# Designing a minibinder against NADH-quinone oxidoreductase subunit 2

Our starting design is a 93-residue minibinder that lays its first and fourth helices against subunit 2 of NADH-quinone oxidoreductase from Thermus thermophilus. Every structure and binding outcome here is a prediction, with no measurement behind it.

Target: GFFDDKQDFLEETFAKYPPEGRRAAIMPLLRRVQQEEGWIRPERIEEIARLVGTTPTEVMGVASFYSYYQFVPTGKYHLQVCATLSCKLAGAEELWDYLTETLGIGPGEVTPDGLFSVQKVECLGSCHTAPVIQVNDEPYVECVTRARLEALLAGLRAGKRLEEIELPGKCGHHVHEVEV

Starting design: SSELDRYVREFLLLMLSYMQEEEQYFDPELREAIREAKQKLEEKGESITKEELIEILRKLIDALKKSDRPESKEMRKKAIQYFKRALNALKNN

Folding the sequences together gives this model.
């Protein structure tokens, strides 16, 4: 299984909890799986349940309390490109074509390194800063040009948090806008 | 793909089983929607089609949105998020 070559990690993790509180280890085990595999396949839920001494249903309950975990195949960074009409008029289709060509994947696929998956989404509700991309459940990346997308991908490949990535150019706000 | 369909089916079975363990927090209409979805998944087994999975997910999301019991609000919000992710994965494959 996934944890067969991770005995030191398991020993350290379980040492933090008494046997009667071992369910608390569900979270670090899930996190380790998603960090390495990009999502939590059903076999890993069963494996974690066995290691902790509980049921797969309980593992699912703990995992589903958080929005972070992915239970269908996705990359570590699931890129959701807005396909709303305003985004289409702002060039979202060209951006989508560039993204899928650059990553070498289409919808429902994951890059070979497990880092990226892509999806067109509709009706994100934030059309004034089109085109918009959402990475997982993070705040939107707005006003996405090709240059900003390239910087985003490079930063994510380097392991940076979204807020640490410097995106070139400015979102198209003017001084007369009342948005603060 | 048939492998994606299997993953969504297995996710749904686990998630619905968890929700049934917490059913005391749900209104009767939501409890019934969960029971019907789980029953169909179990009856069809591996023969369930992508279109049937999509229909199950749409019905579940609709039932979750219609429910207004405050005791289950956060659980329903998370369930909607996860069911929408599964639905979107199926619709784009």
């Amino acid at each position: 299984g996934f944890f067969d070559d991770k005995q030191d990690f398991l020993e350290e993790t379980f040492a933090k909890y008494p046997p009667e509180g071992r369910r608390a280890a569900i979270m670090p085990l899930l996190r380790r799986v998603q960090q390495e595999e990009g999502w939590i396949r059903p076999e890993r839920i069963e494996e974690i349940a066995r290691l902790v001494g509980t049921t797969p249903t309980e593992v699912m309950g703990v995992a589903s309390f958080y929005s972070y975990y992915q239970f269908v195949p996705t990359g570590k960074y699931h890129l959701q490109v807005c396909a709303t009409l305003s985004c289409k008029l702002a060039g979202a289709e060209e951006l989508w074509d560039y993204l899928t060509e650059t990553l070498g994947i289409g919808p429902g696929e994951v890059t070979p390194d497990g880092l990226f998956s892509v999806q067109k989404v509709e009706c994100l509700g934030s059309c004034h800063t089109a085109p918009v991309i959402q990475v997982n459940d993070e705040p939107y990346v707005e006003c996405v040009t090709r240059a900003r997308l390239e910087a985003l991908l490079a930063g994510l490949r380097a392991g940076k948090r979204l807020e640490e990535i410097e995106l070139p150019g400015k979102c198209g706000h003017h001084v007369h806008e009342v948005e603060v | 793909s048939s492998e994606l369909d299997r993953y969504v089916r297995e996710f749904l079975l686990l998630m619905l089983s968890y929700m049934q363990e917490e059913e005391q927090y749900f209104d009767p209409e939501l409890r019934e929607a969960i029971r019907e979805a789980k029953q169909k998944l179990e009856e069809k087994g591996e023969s369930i089609t992508k279109e049937e999975l999509i229909e199950i997910l749409r019905k579940l999301i609709d039932a979750l949105k219609k429910s207004d019991r405050p005791e289950s609000k956060e659980m329903r919000k998370k369930a909607i998020q996860y069911f929408k992710r599964a639905l979107n994965a199926l619709k784009n494959n």

On helix 1, the binder's Phe11, Leu14 and Met15 gather around target Met60, while its Glu10 sits near the like-charged target Glu43. On helix 4, binder Tyr82 rests against the target's stretch from Ser64 to Phe71, and binder Asn92 reaches target Pro107. Each round makes replacements in the parent sequence, the best design so far.

## Round 1: E10W and F11Y

On helix 1, binder Glu10 touches target Pro42, and binder Phe11 lies against target Met60 and Phe71. Is the E10W, F11Y variant expected to bind worse?

Result: Yes, far worse. No reliable pose emerges, so there are no contacts to explain the loss or tell us which replacement causes it.

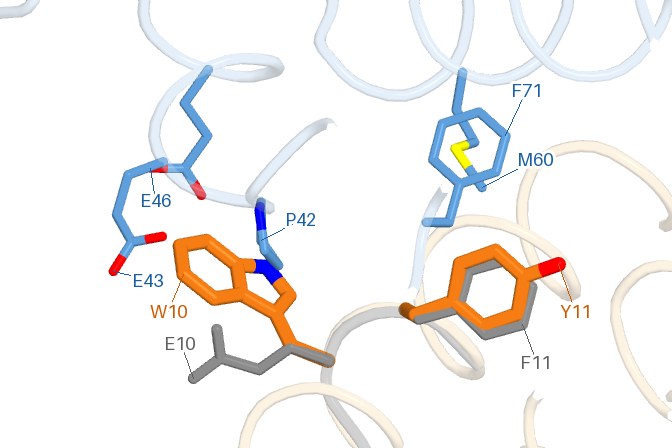
E10W and F11Y near target Pro42, Glu43, Met60 and Phe71, with the old binder laid onto the new pose, old side chains gray, new ones orange and target residues blue. In every panel, a dashed line is a polar contact in that particular model; some don't hold up in repeat predictions, and the text doesn't count them.

## Round 2: Y7Q, E10R and Y82H

Binder Tyr7 covers target Trp39, Pro42 and Pro73, binder Glu10 neighbors target Glu43, and binder Tyr82 hydrogen-bonds to the target backbone at Tyr66 and Tyr69. Is the Y7Q, E10R, Y82H variant predicted to bind more strongly?

Result: Yes, it appears to, and all three replacements carry forward. Arg10 forms salt bridges with target Glu43 and Glu46, plausibly turning repulsion into attraction. The smaller His82 bonds to the backbone of target Ser64, and Gln7 still touches target Trp39. We cannot divide the credit among them.

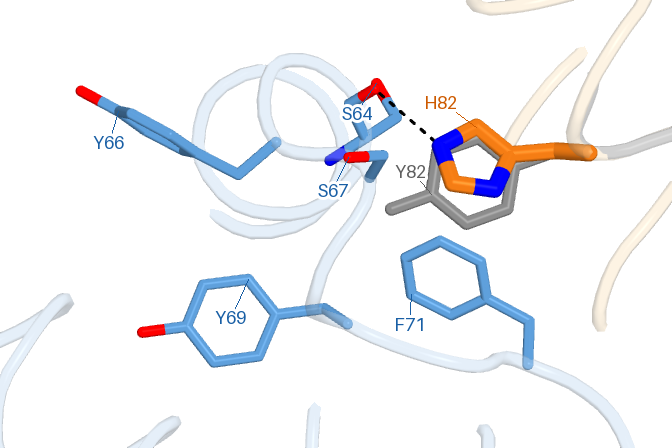
Y82H beside target Ser64, Ser67 and Phe71, with the old binder laid onto the new pose.

## Round 3: A86W and N88M

On helix 4, Ala86 grazes target Val72, and Asn88 skims target Pro107 and Gly108. Do A86W and N88M leave predicted binding increased, decreased or unchanged?

Result: Essentially unchanged, so the parent sequence stays. Trp86 reaches target Met60, Phe71 and Val72, and Met88 meets target Pro107. Binder Met15 loses target Met60, however, so new packing may merely replace old.

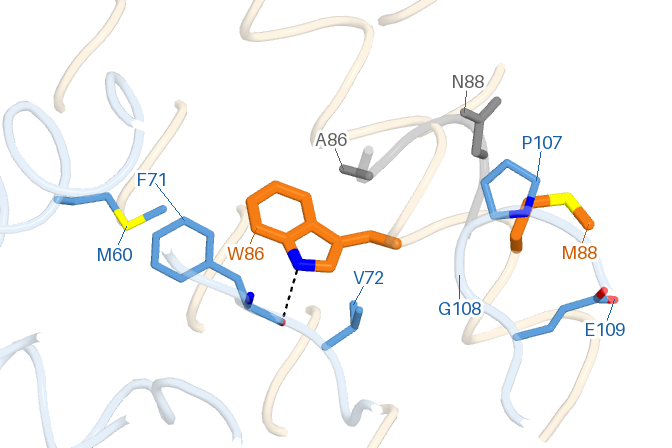
A86W and N88M with target Met60, Phe71, Val72 and Pro107.

## Round 4: R10E and E21Q

Binder Arg10 pairs with the two target glutamates, while binder Glu21 hydrogen-bonds to target Thr57. Should we expect the R10E, E21Q variant to bind worse?

Result: No, about equally, and it is set aside. Gln21 touches target Thr57 without the bond, and Glu10 again faces a like charge. Binder Arg6 regains a salt bridge to target Glu43, which may cushion the charge reversal.

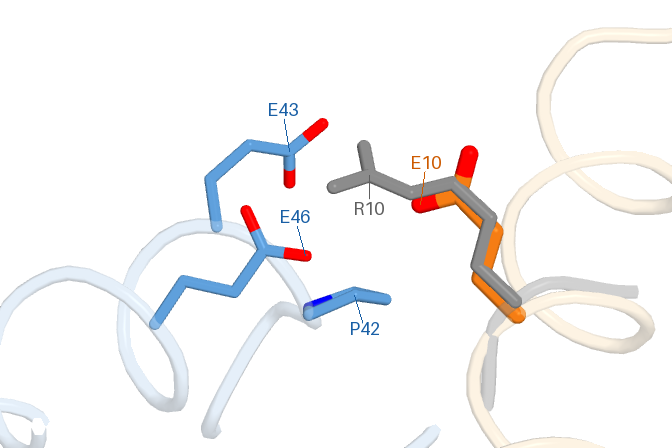
R10E beside target Pro42, Glu43 and Glu46.

## Round 5: M15Q and N92K

Binder Met15 rests on target Met60 and Ser64, and binder Asn92 bonds to the backbone of target Pro107. Is the M15Q, N92K variant predicted to bind more strongly?

Result: No, it appears comparable, and neither replacement stays. Gln15 trades packing for a hydrogen bond to target Ser64, while Lys92 lies against target Glu109. These exchanges may roughly cancel.

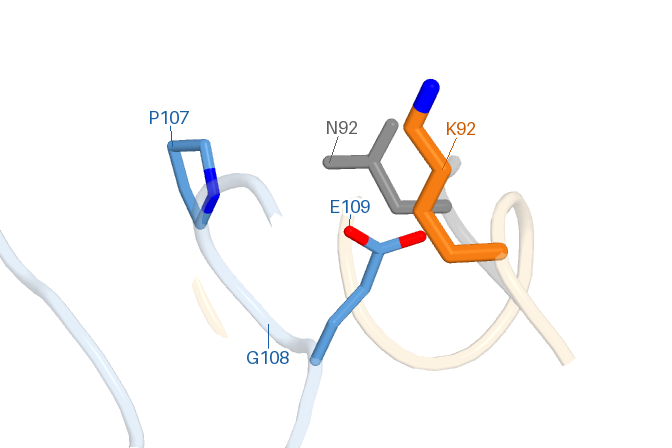
N92K beside target Pro107, Gly108 and Glu109.

## Round 6: Q7Y and H82Y

Binder Gln7 touches target Trp39, and binder His82 sits among target Ser64, Ser67 and Phe71. When Q7Y and H82Y restore the tyrosines, does computed binding increase, decrease or hold?

Result: It decreases, so we keep the parent sequence. Tyr7 adds target Pro42 and Tyr82 recovers its backbone bonds, but binder Arg10 loses its bridge to target Glu46. The larger rings may seat the helices less favorably despite touching more of the target.

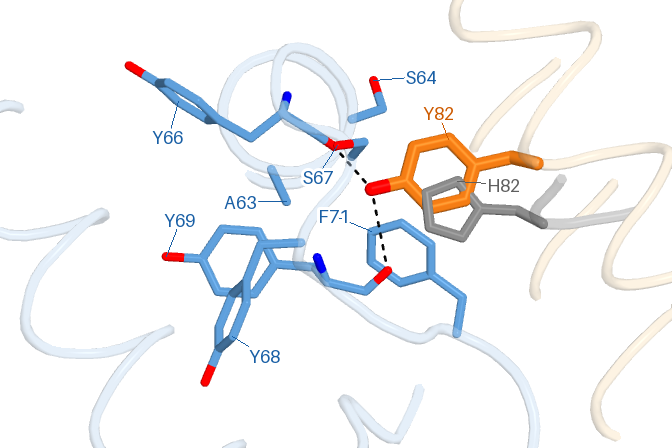
H82Y among target Ser64, Tyr66, Tyr69 and Phe71.

## Round 7: M15H and H82W

The binder's Met15 and His82 approach target Ser64 from different helices. Is the M15H, H82W variant expected to bind worse?

Result: Yes, far worse, and it is dropped. His15 scarcely reaches target Met60 or Ser64. Trp82 keeps the backbone bond and extends to target Tyr69 and Gln70, while contacts elsewhere on both helices disappear. Lost hydrophobic packing, excess bulk or both could be responsible.

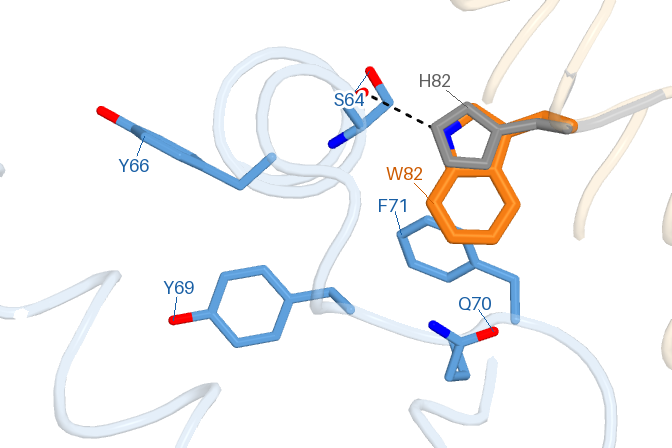
H82W near target Ser64, Tyr69, Gln70 and Phe71, with the old binder laid onto the new pose.

## Round 8: H82Y and N93Y

Binder His82 bonds to target Ser64, whereas the binder's terminal Asn93 has no lasting partner. Is the H82Y, N93Y variant predicted to bind more strongly?

Result: No, it appears to bind far more weakly, and the parent sequence stands. Tyr82 bonds to the backbone of target Tyr66, Tyr93 finds no partner, and the binder's Tyr18 and Glu21 stop packing against target Thr57. Together with rounds 6 and 7, this suggests that large rings suit position 82 poorly, though none is tested alone.

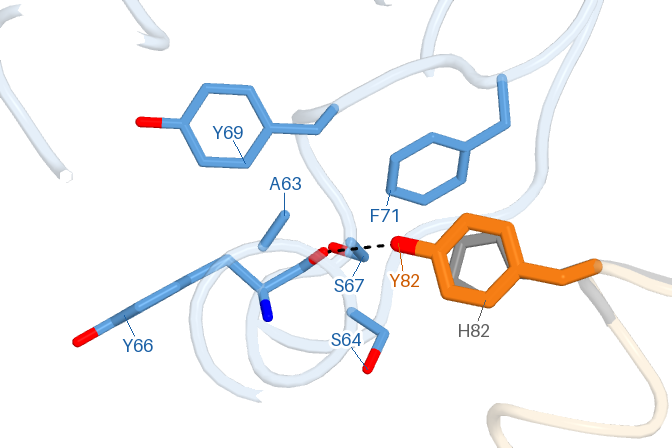
H82Y near target Ser64, Tyr66 and Phe71, with the old binder laid onto the new pose.

## Round 9: K77M and N92V

On helix 4, Lys77 just brushes target Leu124, and Asn92 bonds to target Pro107. Do K77M and N92V raise predicted binding, lower it or leave it unchanged?

Result: About unchanged, and neither is kept. Met77 makes no stable contact. Val92, whose side chain cannot hydrogen-bond, lies against target Pro107 and Gly108, perhaps making up for the lost bond.

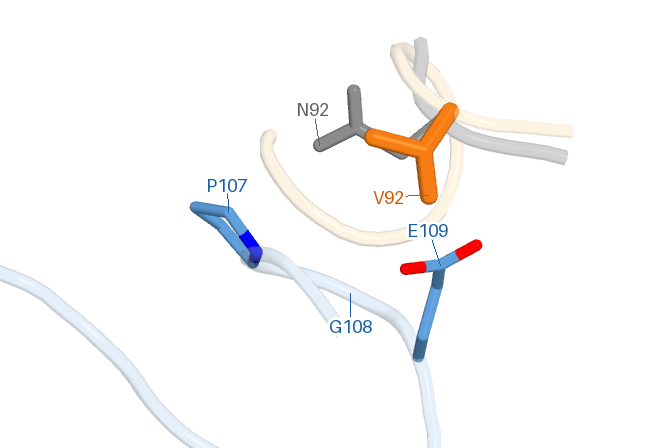
N92V beside target Pro107, Gly108 and Glu109.

## Round 10: Y18K and H82N

Binder Tyr18 covers Thr57, Met60 and Gly61 on a target helix, and binder His82 meets target Ser64, Ser67 and Phe71. Should we expect the Y18K, H82N variant to bind worse?

Result: No, about equally, so the parent sequence remains. Lys18 retains only target Gly61, and Asn82 only target Phe71. New polar contacts, including a salt bridge from binder Lys77 to target Glu122, may compensate.

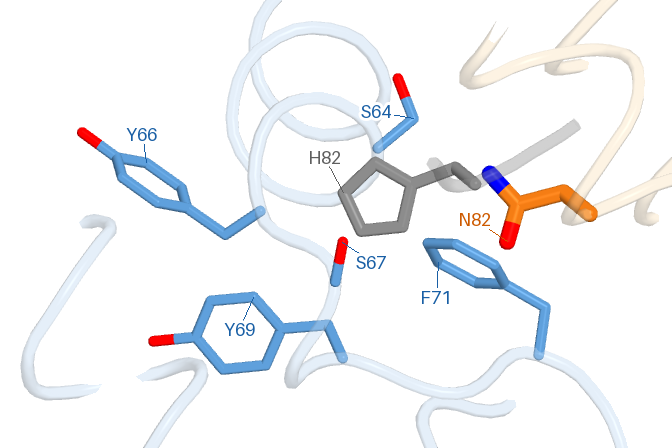
H82N among target Ser64, Ser67 and Phe71.

## Round 11: F11Y and E21Q

Binder Phe11 nestles against target Met60 and Phe71, and binder Glu21 bonds to target Thr57. Is the F11Y, E21Q variant predicted to bind more strongly?

Result: No, it appears comparable and is not adopted. Tyr11 keeps both packing partners, and Gln21 still touches target Thr57. Since the extra hydroxyl seems tolerated, Trp10 becomes the likelier cause of the loss in round 1, although the parent sequence differs.

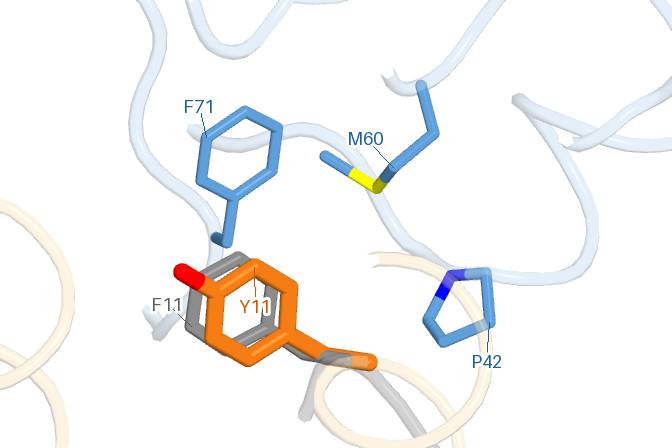
F11Y with target Pro42, Met60 and Phe71.

## Round 12: E21Q and A86V

Binder Glu21 bonds to target Thr57, while binder Ala86 hardly reaches target Val72. With E21Q and A86V, is modelled binding increased, decreased or unchanged?

Result: Slightly increased, and both replacements join the parent sequence. Gln21 rests on target Thr57, and the binder's Val86 and Leu4 now pack against target Val72. Valine plausibly fills a small hydrophobic gap, though its effect is not isolated.

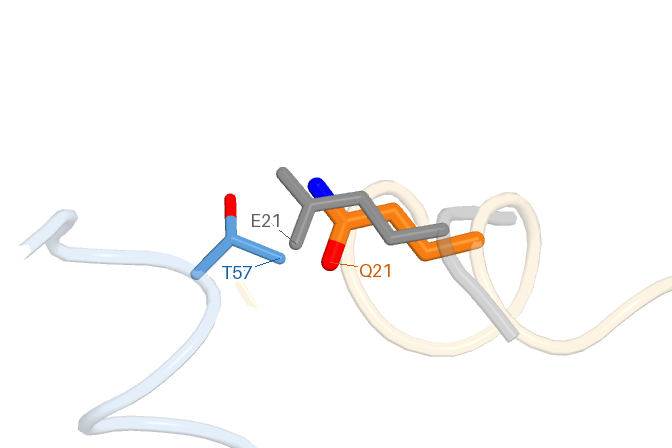
E21Q beside target Thr57.

## Round 13: Q7D and R85Q

Binder Gln7 now touches target Trp39 and Pro42, and binder Arg85 hydrogen-bonds to target Gln70 and Gln119. Is the Q7D, R85Q variant expected to bind worse?

Result: No, better, and both carry forward. Asp7 keeps the same neighbors. Gln85 bonds to the backbone of target Val118, and binder Gln81 gains bonds to target Gln119 and the backbone of target Glu122. A shorter side chain at 85 may let helix 4 settle against this target strand, but Asp7 could also contribute.

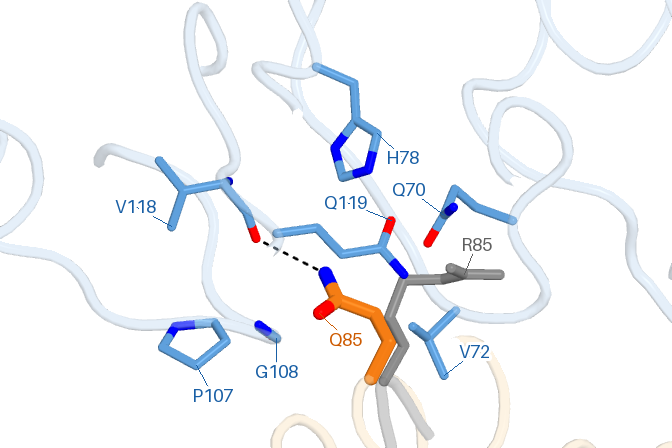
R85Q near target Gln70, Val118 and Gln119.

## Round 14: Q81V and N88Y

Binder Gln81 engages target Gln119, Val121 and Glu122, and binder Asn88 touches target Pro107. Is the Q81V, N88Y variant predicted to bind more strongly?

Result: No, it appears comparable, and we keep neither. Tyr88 stays on target Pro107, while Val81 loses the hydrogen bonds and makes only faint contact. A salt bridge from binder Lys77 to target Glu122 may offset the loss.

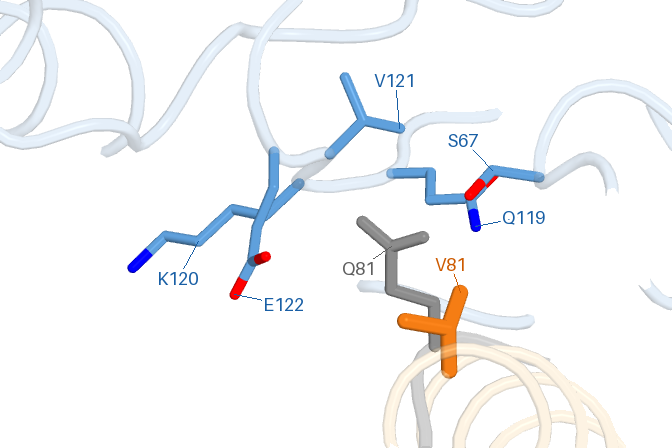
Q81V near target Ser67, Gln119, Val121 and Glu122.

## Round 15: Q21S and K77Y

Binder Gln21 leans on target Thr57, and binder Lys77 on target Glu122. Under Q21S and K77Y, does predicted binding rise, fall or hold?

Result: It roughly holds, and the parent sequence stays. The short Ser21 only grazes target Thr57, and Tyr77 finds no regular partner. Both original contacts therefore seem dispensable.

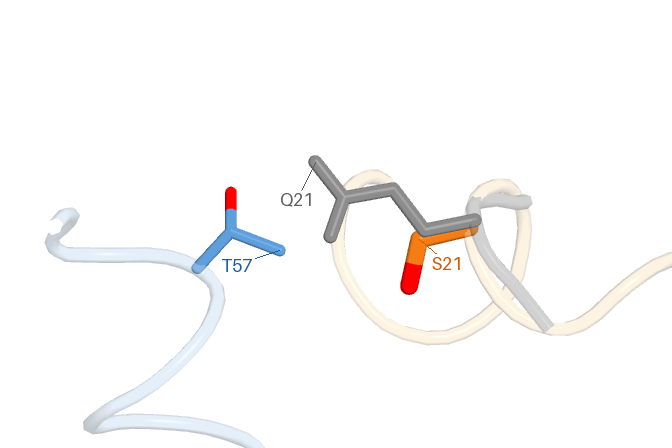
Q21S beside target Thr57.

## Round 16: L4Y and N88F

Early in helix 1, Leu4 meets target Val72, while on helix 4 Asn88 meets target Pro107. Should we expect the L4Y, N88F variant to bind worse?

Result: Yes, worse, and it is discarded. Tyr4 adds target Trp39 and a bond to the backbone of target Phe71, and Phe88 keeps target Pro107. Yet binder Gln81 loses its bond to target Gln119, suggesting that added bulk disturbs the seating of helix 4.

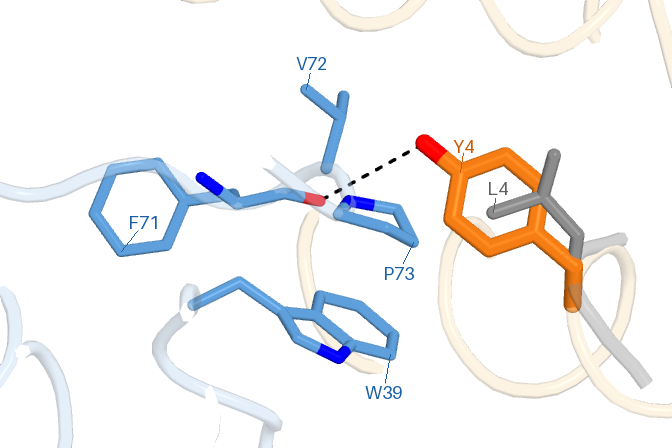
L4Y among target Trp39, Phe71, Val72 and Pro73.

## Round 17: F11L, Y18S and K78W

Binder Phe11 contacts target Met60 and Phe71, binder Tyr18 covers target Thr57 and Gly61, and binder Lys78 lies along target Phe65. Is the F11L, Y18S, K78W variant predicted to bind more strongly?

Result: No, it appears to bind more weakly, so nothing carries forward. Leu11 keeps both partners and adds target Pro42, and Trp78 spreads over target Phe65, Ser67 and Leu124. Ser18 makes little contact, and losing aromatic surface on helix 1 may outweigh those gains.

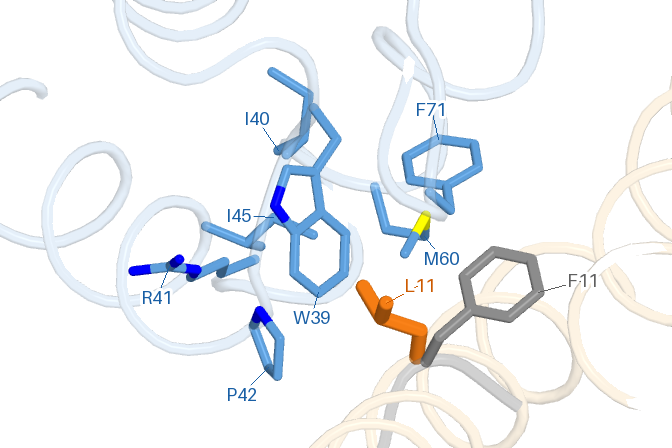
F11L near target Pro42, Met60 and Phe71.

## Round 18: R10A, Q85S and N93H

Binder Arg10 bridges to target Glu43 and Glu46, while the binder's Gln85 and Asn93 bond to the target backbone at Val118 and Gly108, respectively. Do R10A, Q85S and N93H leave computed binding increased, decreased or unchanged?

Result: Decreased, and the parent sequence stands. Ala10 retains only target Pro42, Ser85 barely reaches the target, and His93 has no consistent contact. The combined loss of polar interactions is the likely cost.

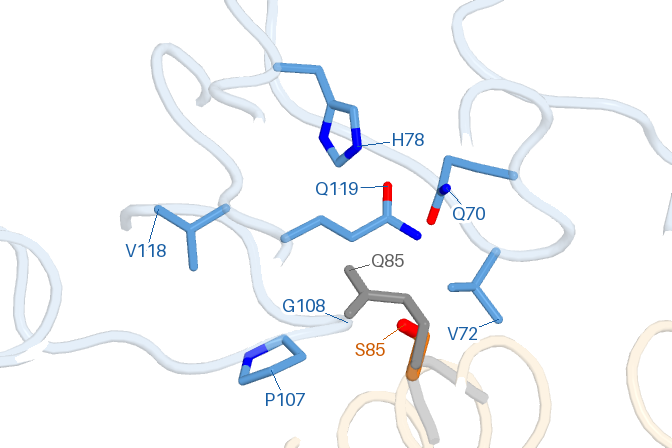
Q85S near target Gln70, Pro107, Val118 and Gln119.

## Round 19: L4Y, S17N and Q81L

Binder Leu4 touches target Val72, binder Ser17 skims target Thr57, and binder Gln81 bonds to target Gln119 and Glu122. Is the L4Y, S17N, Q81L variant expected to bind worse?

Result: Yes, worse, and it is not kept. Tyr4 shifts to target Trp39 and Pro73, Asn17 stays peripheral, and Leu81 trades its bonds for contact with target Ser67. Round 14 tolerates losing those bonds, so suspicion falls on Tyr4, shared with round 16, without proof.

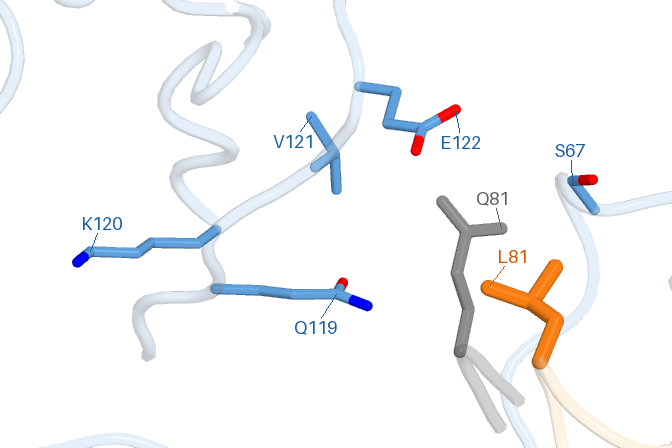
Q81L near target Ser67, Gln119 and Glu122.

## What this target wants

The best design comes from round 13. It carries Y7D, E10R, E21Q, Y82H, R85Q and A86V, has a confidently modelled interface, and is predicted to bind far better than the start.

Final design: SSELDRDVRRFLLLMLSYMQQEEQYFDPELREAIREAKQKLEEKGESITKEELIEILRKLIDALKKSDRPESKEMRKKAIQHFKQVLNALKNN

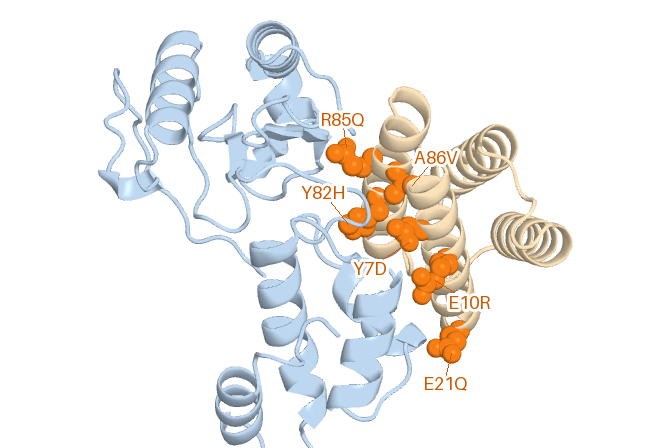
The final complex, with the target pale blue, the binder pale orange and side chains that differ from the start as orange spheres.

On helix 1, the predictions favor a hydrophobic core of Phe11, Leu14 and Met15 around target Met60, with Tyr18 alongside, although Leu14 is never varied. Arginine at binder position 10 complements target Glu43 and Glu46 without appearing indispensable, and the favored designs put glutamine or aspartate at position 7, beside target Trp39.

On helix 4, they favor moderately sized polar side chains that reach the target backbone: His82 at target Ser64 and Tyr66, Gln85 at target Val118 and, less strictly, Gln81 at target Glu122. A small hydrophobic residue, Val86, suits target Val72.

Because the replacements come in groups, the cautions are inferences. The predictions disfavor tyrosine or tryptophan at binder position 82, tryptophan at 10 and tyrosine at 4, as well as removing the rings at 11 and 18 together or stripping the polar contacts at 10, 85 and 93 at once.